Editing an antibody Fv against a PqqD family protein

The target is a PqqD family protein from Paludibacteraceae bacterium.

Target sequence: MKIRIKSDIALSKTGFVFNPQTGESFSLNPMGSEIFCLLRDGFSTEEVVKIITDRFDVSAHSFSTDLDDFVAMLRRYELTDEA

Starting antibody Fv: VH: EVQLQESGPSLVKPSQTLSLTCSVTGDLSSSDKSSWIRKFPGNKLEYMGYISSSGTTYYHPSLKSRISITRDTSKNQYYLQLNSVTTEDTATYYCASKSLFVWGAGTTVTVSS VL: DIVLTQSPATLSVTPGDSVSLSCRASQSVDILFHWYQQKSHESPRLLIKYARRRESGIPSRFSGSGSGTDFTLSINSVETEDFGMYFCQQSSGGTSTFGGGTKLEIK

Predicted structure:
């Protein structure tokens, strides 16, 4: 599944995210920032699972759950476009 | 900032065990896959294996009978042992963090009588 | 083992030329594929991860493409600092493997 991140969302090098449409901001840890950038670069959620389980000692099932929660967060903060 | 540095002997005799240490400066991810890679004369690279954060090891099949990778998290170090070396094990050995894509500077090991 | 075959073995170019380096995998590695540069007496330097994602600090003249079995590293307008060895790496499955390298040299 491909997730479309809105083009005007700001992500800093330190993981700070700002949504200019809602005025909300929050911080991502380094893994969250990597996932965000991968999705913005057009990697599918399936590809992100492969990338993260390749780099890190985490199970695909456990990470897939965390990734679903991350995508739900992106939608809740209105960071994604409707497909 | 994370830095990795290999240390150990530069010369090992055939049939002996090669032992190398990777010292880590900075914080590795608690989920890192801590790896060893070597480069032979002639620029061929070989991925030797890794140790996971849970202590599970994965080794290249051609080395499985001779290789051991271990970790001491209290010292922020991990180790390579390669048993029964021959002159074909002469190489530059690198430690690397799979999660960070960071490599050490490398240490050259010559196997010679 | 997944065999990575790099071509050409040597590529001689003049600064300012644009070049493409090829790497082919013996079976699909999906996007778990990376490009490195290595200059004499230095550690490998990551250029491109996951087939197409340029590493931070790498000049925009470097780009990667491909998925599955066929991968390309492109260098637009080669600079004198770009000469050296280039390696591909796959990280699919348990054992990672590397290509034999392409030497990029002046001329």
């Amino acid at each position: 599944m491909k997730i479309r991140i809105k083009s005007d969302i700001a992500l800093s090098k330190t993981g700070f995210v700002f949504n200019p449409q809602t005025g909300e901001s929050f911080s991502l840890n380094p893994m969250g920032s990597e996932i965000f950038c991968l999705l913005r670069d057009g990697f599918s959620t399936e590809e992100v699972v492969k990338i993260i389980t390749d780099r890190f000692d985490v199970s695909a099932h456990s990470f897939s759950t965390d990734l679903d929660d991350f995508v739900a967060m992106l939608r809740r903060y209105e960071l994604t476009d409707e497909a | 900032e994370v830095q990795l540095q290999e240390s150990g002997p530069s010369l090992v005799k055939p049939s002996q065990t090669l032992s190398l240490t990777c010292s880590v400066t900075g914080d590795l991810s608690s989920s890192d896959k801590s790896s060893w890679i070597r480069k032979f004369p002639g620029n061929k690279l070989e991925y030797m294996g890794y140790i996971s954060s849970s202590g599970t090891t994965y080794y290249h099949p051609s080395l499985k009978s001779r290789i051991s990778i271990t970790r001491d998290t209290s010292k922020n170090q991990y180790y390579l042992q390669l048993n029964s070396v021959t002159t074909e094990d002469t190489a530059t050995y690198y430690c690397a963090s799979k999660s960070l894509f960071v490599w050490g500077a490398g240490t050259t090991v010559t196997v010679s009588s | 083992d997944i065999v990575l075959t790099q071509s050409p073995a040597t590529l001689s170019v003049t600064p300012g030329d644009s070049v493409s380096l090829s790497c082919r995998a013996s079976q699909s590695v999906d996007i778990l594929f990376h490009w490195y540069q290595q200059k004499s007496h230095e550690s490998p330097r990551l250029l491109i991860k996951y087939a197409r994602r340029r590493e931070s600090g790498i000049p925009s003249r470097f780009s990667g493409s491909g998925s599955g079995t066929d991968f390309t590293l492109s260098i637009n307008s080669v600079e004198t600092e770009d000469f050296g060895m280039y390696f591909c790496q796959q990280s699919s499955g348990g054992t990672s493997t590397f290509g034999g390298g392409t030497k990029l040299e002046i001329k």

Nothing here has been measured in a laboratory; all structures and effects on binding are a model's predictions.

Trial 1 makes the edits H:Ser29Phe and L:Phe33Leu. (H: and L: mark the binder's heavy and light chains, each numbered sequentially; target residues have no prefix.) H:Ser29, in the CDR-H1 loop, rests against Phe56, while L:Phe33 in CDR-L1 has no consistent target contact. Predicted binding is essentially unchanged, so the starting design remains the baseline, the best design so far. H:Phe29 still meets Phe56, L:Leu33 gains no partner, and neighboring L:Leu32 loses Lys50. A larger hydrophobic side chain brings no evident gain here.

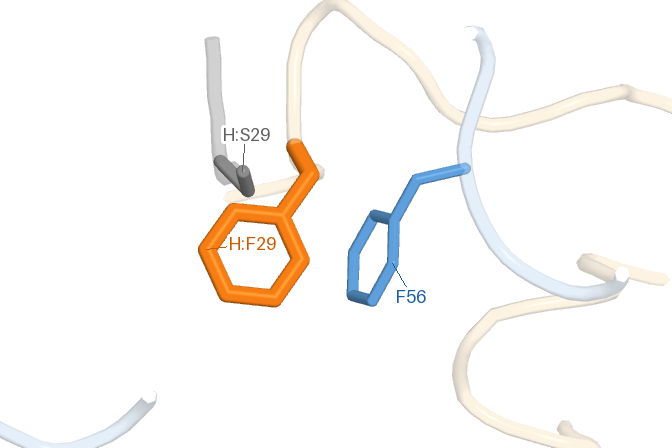
H:Ser29Phe beside Phe56, with the old side chain in gray, the new one in orange and the target in blue. Each close-up shows one of several predicted models, with close polar atoms joined by dashes; only those that persist from model to model count as bonds in the text.

Trial 2 pairs H:Ser99Arg with L:Tyr50Phe. H:Ser99 in CDR-H3 only grazes Arg55, and L:Tyr50 in CDR-L2 lies against Phe43, Ile51 and Arg55. The pair is predicted to be deleterious and is dropped. L:Phe50 keeps the tyrosine's neighbors, while H:Arg99 presses its positive charge against Arg55. Repulsion is a plausible cause, though the missing tyrosine hydroxyl may also matter.

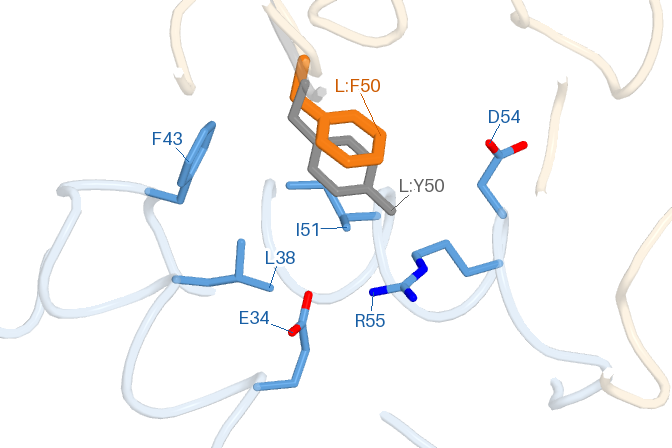
L:Tyr50Phe among the target's Phe43, Ile51 and Arg55.

Trial 3 combines H:Ser29Asp, L:Arg52Thr and L:Arg53Thr. The serine touches Phe56, and both CDR-L2 arginines touch Phe43. L:Arg52 also hydrogen-bonds to the Gly42 backbone, while L:Arg53 contacts Leu38 and forms salt bridges with Glu34 and Asp41. The set is predicted to be neutral, and the baseline stays. H:Asp29 remains on Phe56, but the threonines retain almost no contact, and L:Tyr50 loses Arg55. The arginines may contribute less than they appear to, since exposed salt bridges compete with water.

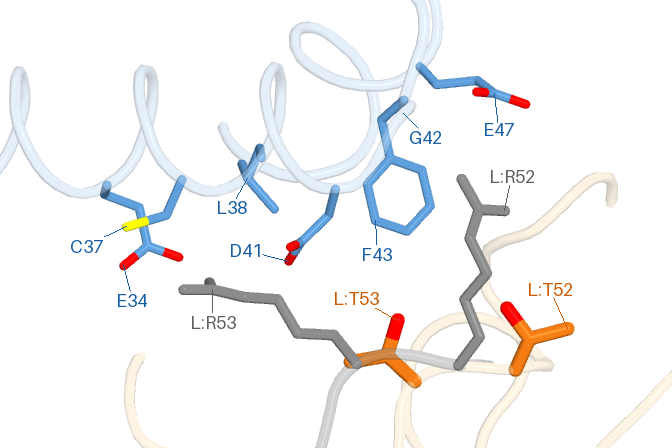
L:Arg53Thr and L:Arg52Thr near Glu34, Asp41, Gly42 and Phe43.

Trial 4 tries L:Asp30Phe and L:Arg52His. L:Asp30 in CDR-L1 forms a salt bridge with Lys50 but sits near the negative Glu47; L:Arg52 reaches Gly42 and Phe43. Predicted affinity decreases, and neither edit is kept. L:Phe30 lies against Glu47 and Lys50, L:His52 has no stable partner, and other light-chain contacts with Glu34, Lys50 and Arg55 disappear. A nonpolar ring probably suits these charged neighbors poorly, although its effect is not isolated.

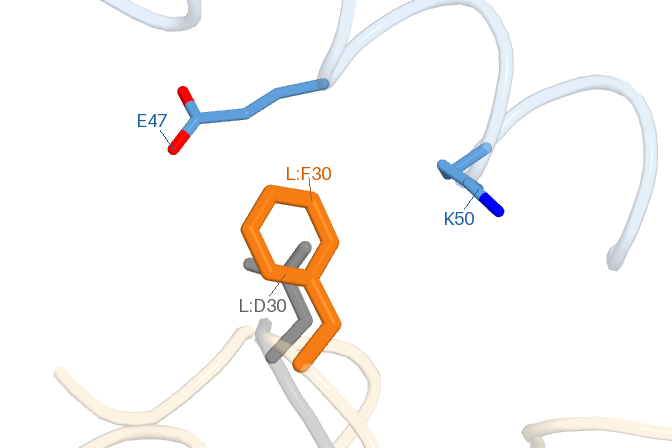
L:Asp30Phe beside Glu47 and Lys50.

Trial 5 introduces H:Ser52Tyr, L:Ile31Tyr and L:Arg53Phe. H:Ser52 in CDR-H2 hydrogen-bonds to Asp57, L:Ile31 in CDR-L1 touches Glu47 and Ile51, and L:Arg53 pairs with Glu34 and Asp41. By the model, this variant is far less likely to bind, and it is discarded. The new rings all find neighbors: H:Tyr52 meets Phe56 and Asp57, L:Tyr31 meets Glu47, and L:Phe53 meets Asp41 and Phe43. However, Asp57 loses its hydrogen bonds to H:Ser52 and the H:Ser31 backbone. The added bulk may disturb a close polar fit.

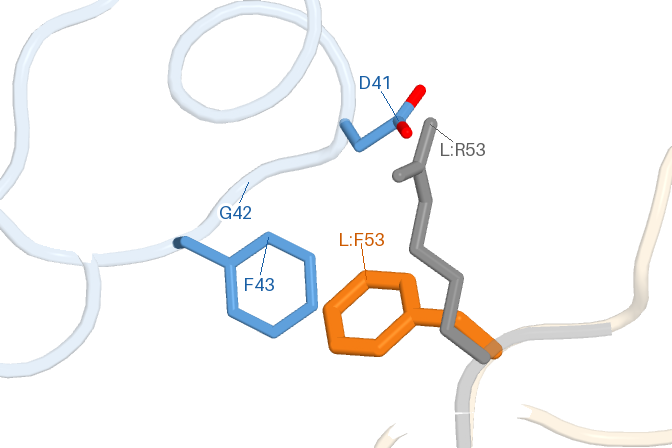
L:Arg53Phe near Asp41, Gly42 and Phe43, with the old binder overlaid on the new pose.

Trial 6 makes H:Lys98Asp, L:Tyr50Val and L:Arg52Asn. H:Lys98 in CDR-H3 brushes Arg55, L:Tyr50 spans Phe43, Ile51 and Arg55, and L:Arg52 bonds to Gly42. Predicted binding is reduced, leaving the baseline in place. H:Asp98 forms no salt bridge with Arg55 despite its opposite charge, L:Val50 falls short of Arg55, and L:Asn52 only skims Phe43. Because losing L:Arg52 is tolerated in trial 3, the smaller valine or the charge reversal seems the likelier cause.

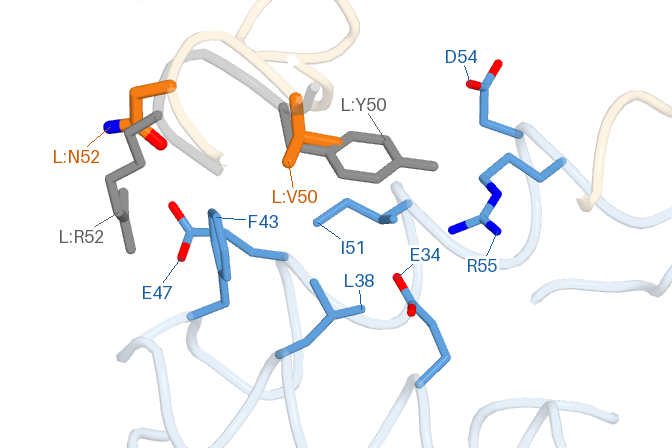
L:Tyr50Val and L:Arg52Asn with Phe43, Ile51 and Arg55.

Trial 7 brings together H:Lys33Arg, H:Ser53Tyr and H:Lys98Arg. H:Lys33 in CDR-H1 hydrogen-bonds to the backbone of Thr53 and Asp54 and touches Phe56. H:Ser53 in CDR-H2 bonds to Asp57, and H:Lys98 just reaches Arg55. Together the edits are predicted to be harmless, but they offer no gain and are not kept. H:Arg33 and H:Tyr53 disengage, whereas H:Arg98 bonds to the backbone of Asp54 and Arg55 and forms a salt bridge with Asp57. Backbone carbonyls at the end of a helix, as here, attract positive groups, so one basic residue may be standing in for another.

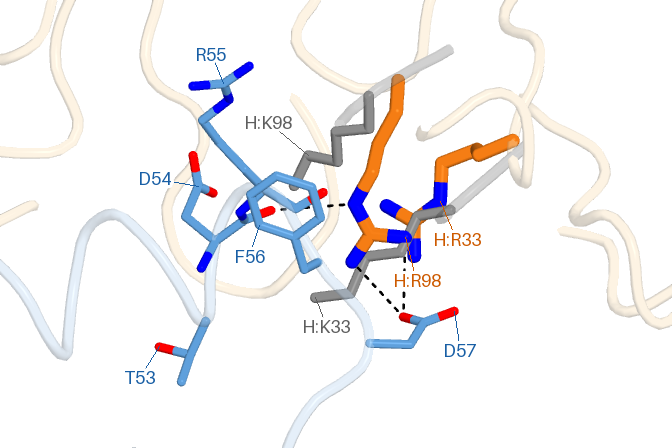
H:Lys98Arg and H:Lys33Arg along the target stretch from Thr53 to Asp57.

Trial 8 tests H:Lys98Arg again, with H:Ser53Met and L:Tyr50Leu. In the baseline, the lysine grazes Arg55, the serine bonds to Asp57, and the tyrosine covers Phe43, Ile51 and Arg55. Predicted affinity decreases sharply, and the set is dropped. The model cannot place this binder reliably, so contacts offer no explanation. H:Arg98 is tolerated in trial 7, which points tentatively to the other edits.

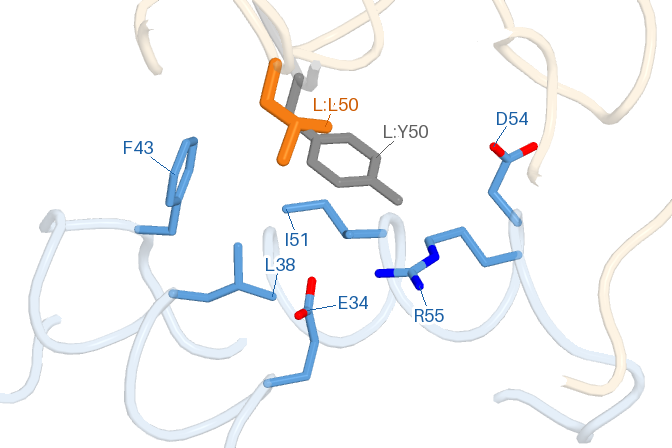
L:Tyr50Leu with the target's Leu38, Phe43, Ile51 and Arg55.

Trial 9 couples L:Asp30Leu with L:Tyr50Phe, changing the salt-bridge partner of Lys50 and the ring beside Phe43, Ile51 and Arg55. The combination is predicted to be very harmful, and the baseline stands. No trustworthy arrangement of the complex emerges. Every variant lacking L:Tyr50 has fared worse, which suggests that it matters, but each carries other edits too.

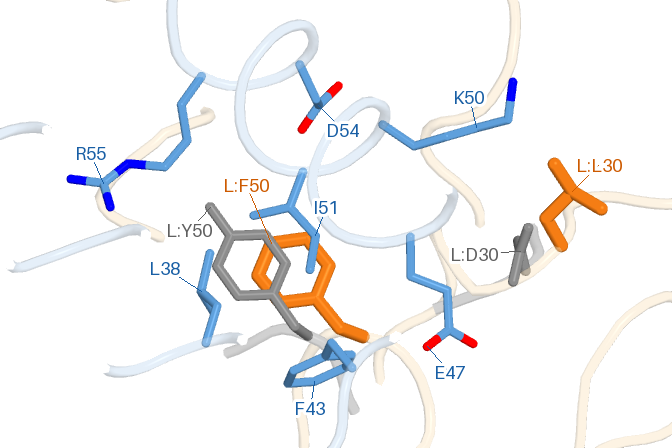
L:Tyr50Phe and L:Asp30Leu near Phe43, Glu47, Lys50 and Arg55.

Trial 10 applies H:Lys33Leu, H:Phe101Lys and L:Asp30Asn. H:Lys33 holds the backbone of Thr53 and Asp54, H:Phe101 in CDR-H3 leans on Arg55, and L:Asp30 pairs with Lys50. The model finds this design less likely to bind, so it is set aside. H:Leu33 and H:Lys101 make no lasting contact, L:Asn30 touches Lys50 without a salt bridge, and H:Ser31 loses Phe56 and Asp57. Leucine's side chain cannot donate hydrogen bonds, and unlike in trial 7 nothing takes over, which may explain part of the loss.

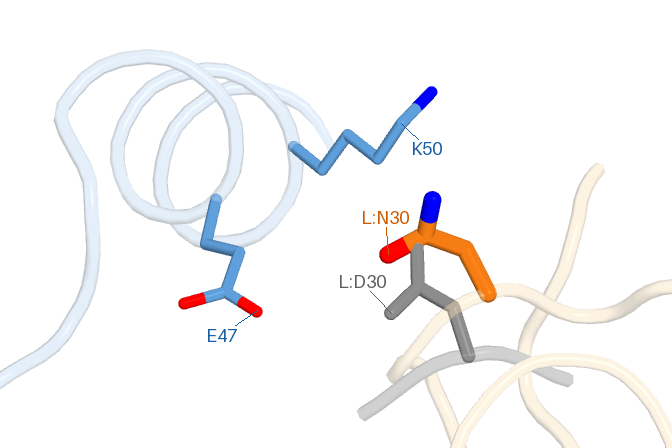
L:Asp30Asn next to Glu47 and Lys50.

Trial 11 combines H:Ser29Phe, L:Ile31Arg and L:Arg53Thr. The serine touches Phe56, the isoleucine touches Glu47 and Ile51, and the arginine reaches Glu34, Leu38, Asp41 and Phe43. Predicted binding is improved, and this design becomes the baseline. H:Phe29 now contacts Pro30 and Met31 as well as Phe56. L:Arg31 hydrogen-bonds to the Asp41 backbone and lies on Phe43, L:Thr53 also bonds to Asp41, and L:Tyr50 gains Leu38. Meanwhile L:Asp30 loses Lys50, and H:Ser31 loses Phe56. As the other two edits appear in neutral trials, L:Ile31Arg is a tempting explanation, but the gain may need the combination.

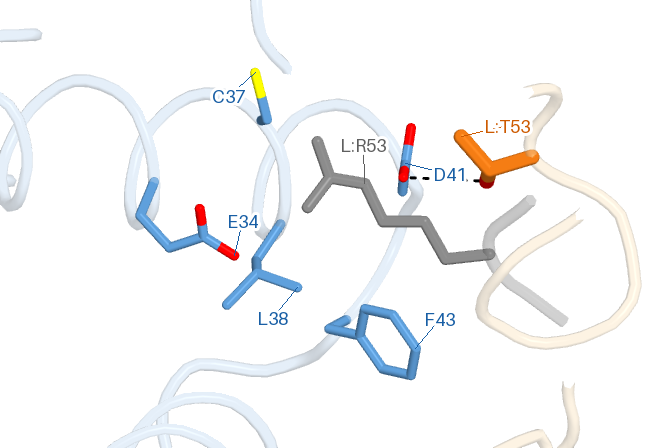
L:Arg53Thr among Glu34, Leu38, Asp41 and Phe43.

Trial 12 adds H:Ser53Asn and L:Ser92Asp to this baseline. H:Ser53 hydrogen-bonds to Asp57, while L:Ser92 in CDR-L3 lightly touches Lys50. The edits are predicted to be deleterious and are not carried forward. L:Asp92 forms a salt bridge with Lys50, and H:Asn53 makes a backbone hydrogen bond to Asp57. Contacts this baseline has between H:Lys33 and Asp57 and between L:Tyr50 and Arg55 are disrupted. A disturbed fit around Asp57 may outweigh the new charge pair.

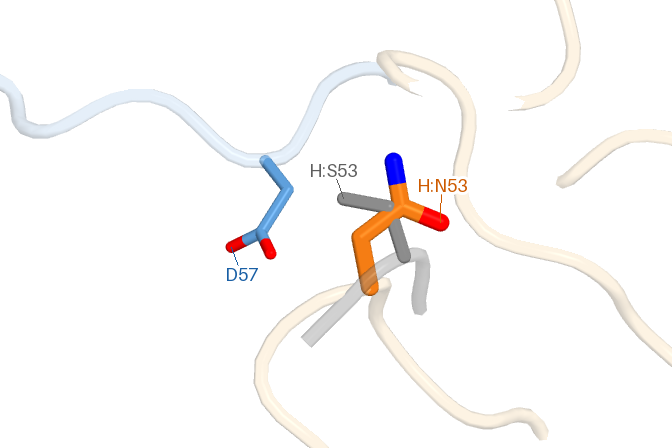
H:Ser53Asn beside the target's Asp57.

Trial 13 makes L:Arg31Lys and L:Arg52Tyr. L:Arg31 engages the Asp41 backbone and Phe43, while L:Arg52 now only brushes Asp41. Predicted binding is greatly reduced, and both edits are rejected. The modelled complex is too uncertain to interpret. Lysine keeps the charge but lacks arginine's flat guanidinium group, which may matter beside Phe43; the tyrosine could equally be responsible.

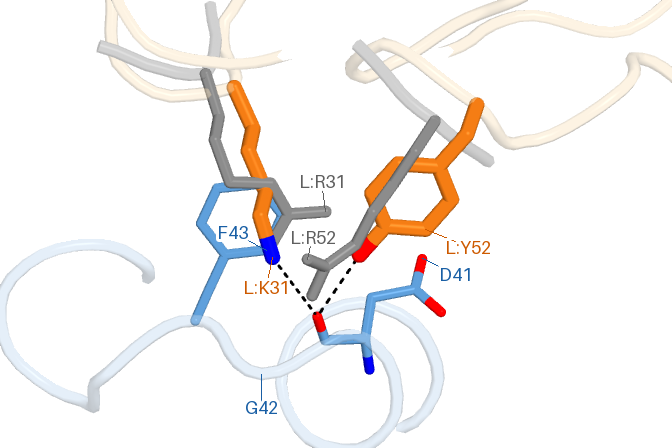
L:Arg31Lys and L:Arg52Tyr with Asp41, Gly42 and Phe43.

Trial 14 joins H:Ser99Gln to the reversion L:Thr53Arg. In this baseline H:Ser99 sits against Arg55, and L:Thr53 hydrogen-bonds to Asp41. Predicted affinity decreases steeply, so the baseline holds. H:Gln99 still touches Arg55, L:Arg53 forms a salt bridge with Asp41, and L:Tyr50 loses a hydrogen bond to Arg55. These modest changes do not explain so large a drop.

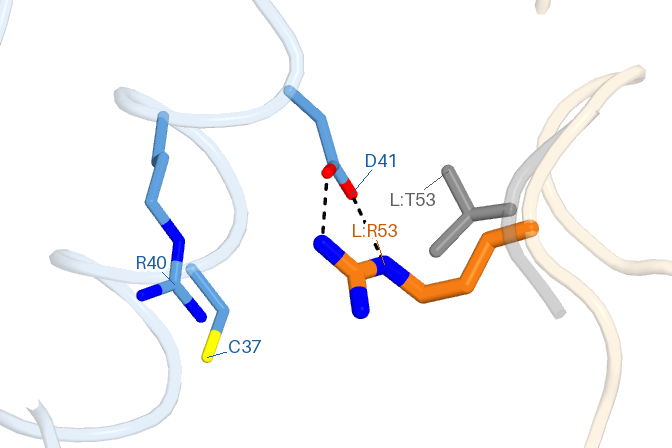
L:Thr53Arg near Cys37, Arg40 and Asp41.

Trial 15 tries H:Asp27Tyr, H:Asp32His and H:Ser99Asp. In CDR-H1, H:Asp27 has no regular partner, whereas H:Asp32 touches Phe56 and hydrogen-bonds to the Asp57 backbone. H:Ser99 rests on Arg55. The result is much less likely to bind, by the model, and is discarded. With no dependable structure, the cause stays open. Still, positive, neutral and negative replacements for H:Ser99 have all accompanied losses, hinting that small size matters there more than charge.

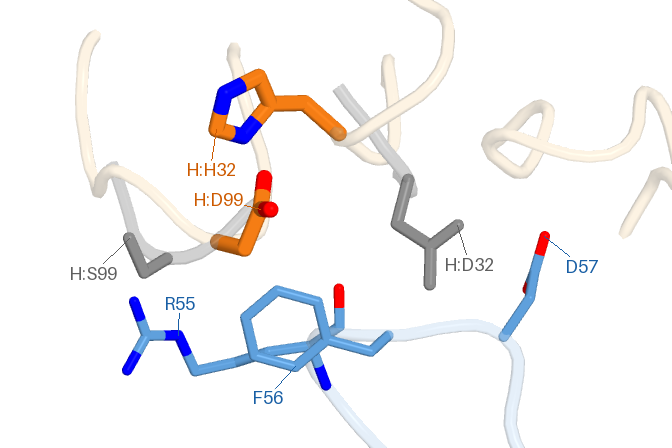
H:Ser99Asp and H:Asp32His around Arg55, Phe56 and Asp57.

Trial 16 pairs H:Asp32Glu with L:Ser92Gln. The aspartate contacts Phe56 and Asp57, and the serine scarcely reaches Lys50. Predicted affinity increases, and both edits enter the baseline. H:Glu32 lies against Arg55 and Phe56 and forms a salt bridge with Arg55, while L:Gln92 hydrogen-bonds to Lys50. H:Lys33 gains a backbone-to-backbone bond with Arg55, and L:Ser56 bonds to Lys13, although L:Tyr50 gives up its hydrogen bond to Arg55. The longer side chains probably reach partners that the shorter ones miss, but their contributions cannot be separated.

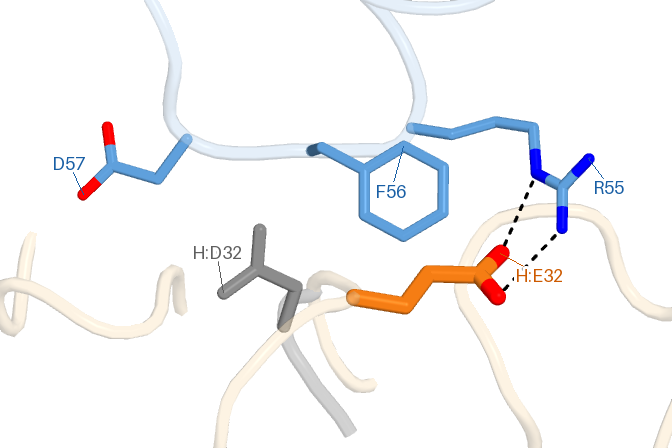
H:Asp32Glu alongside Arg55, Phe56 and Asp57.

Trial 17 introduces H:Ser52Phe, H:Ser53Thr and H:Phe101His. H:Ser52 touches Asp57, H:Ser53 hydrogen-bonds to it, and H:Phe101 now only skims Arg55. The set is predicted to be strongly deleterious and is dropped. H:Phe52 meets Phe56 and Asp57, but H:Thr53 and H:His101 disengage. H:Ser54 loses its backbone bond to Asp57, and H:Lys33 its bond to Thr53. New salt bridges, from H:Lys33 to Asp54 and L:Asp30 to Lys50, apparently do not compensate. As in trial 5, a ring replacing H:Ser52 may crowd the loop around Asp57.

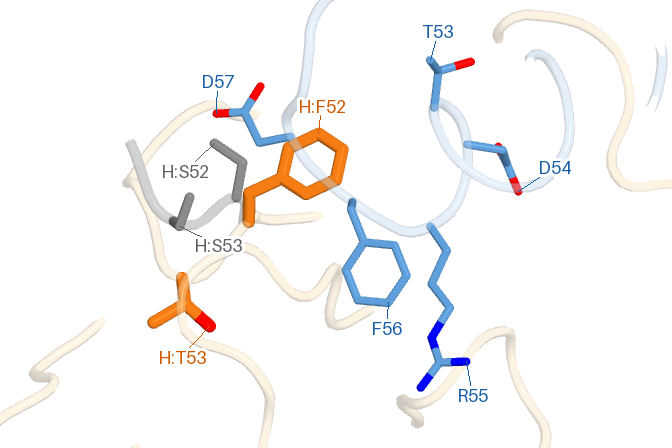
H:Ser52Phe and H:Ser53Thr beside the target stretch from Thr53 to Asp57.

The best design overall comes from trial 16 and carries H:Ser29Phe, H:Asp32Glu, L:Ile31Arg, L:Arg53Thr and L:Ser92Gln. Its predicted binding is greatly improved over the start, and its interface is modelled with confidence.

Final design: VH: EVQLQESGPSLVKPSQTLSLTCSVTGDLFSSEKSSWIRKFPGNKLEYMGYISSSGTTYYHPSLKSRISITRDTSKNQYYLQLNSVTTEDTATYYCASKSLFVWGAGTTVTVSS VL: DIVLTQSPATLSVTPGDSVSLSCRASQSVDRLFHWYQQKSHESPRLLIKYARTRESGIPSRFSGSGSGTDFTLSINSVETEDFGMYFCQQSQGGTSTFGGGTKLEIK

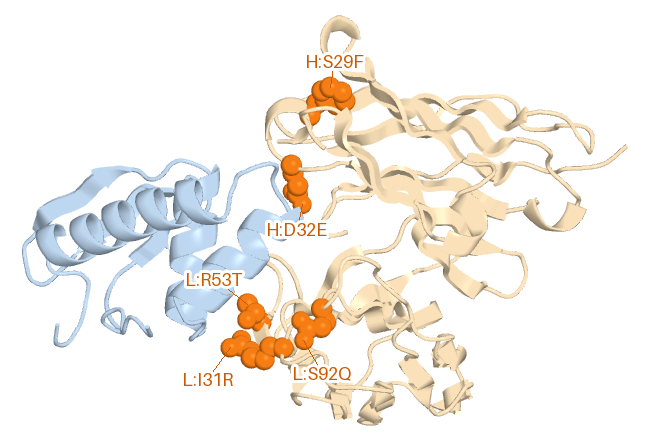
The whole final complex, with the target in pale blue, the binder in pale orange and side chains that differ from the start as orange spheres.

The predictions favor a heavy chain that grips the target from Thr53 to Asp57 with polar groups. H:Lys33 donates hydrogen bonds to the backbone at the helix end, H:Lys98 pairs with Asp54, and H:Glu32 supplies an acid long enough to reach Arg55. Small side chains suit the rest: H:Ser52, H:Ser53 and H:Ser54 around Asp57, and H:Ser99 against Arg55. H:Phe29 has no steady contact in the final model, so its role is uncertain.

On the light chain, the predictions favor L:Tyr50 over the hydrophobic patch of Leu38, Phe43 and Ile51, supported by L:Leu32 on Ile51. Hydrogen-bond donors line the edge, with L:Arg31 and L:Thr53 at Asp41, L:Gln92 at Lys50 and L:Ser56 at Lys13.

The model disfavors designs with aromatic rings in place of H:Ser52, larger residues at H:Ser99, or replacements for L:Tyr50 or L:Asp30, although that aspartate has no steady contact in the final design. An extra salt bridge is no guarantee of better predicted binding. Because every trial changes several residues, these preferences remain inferences from combinations.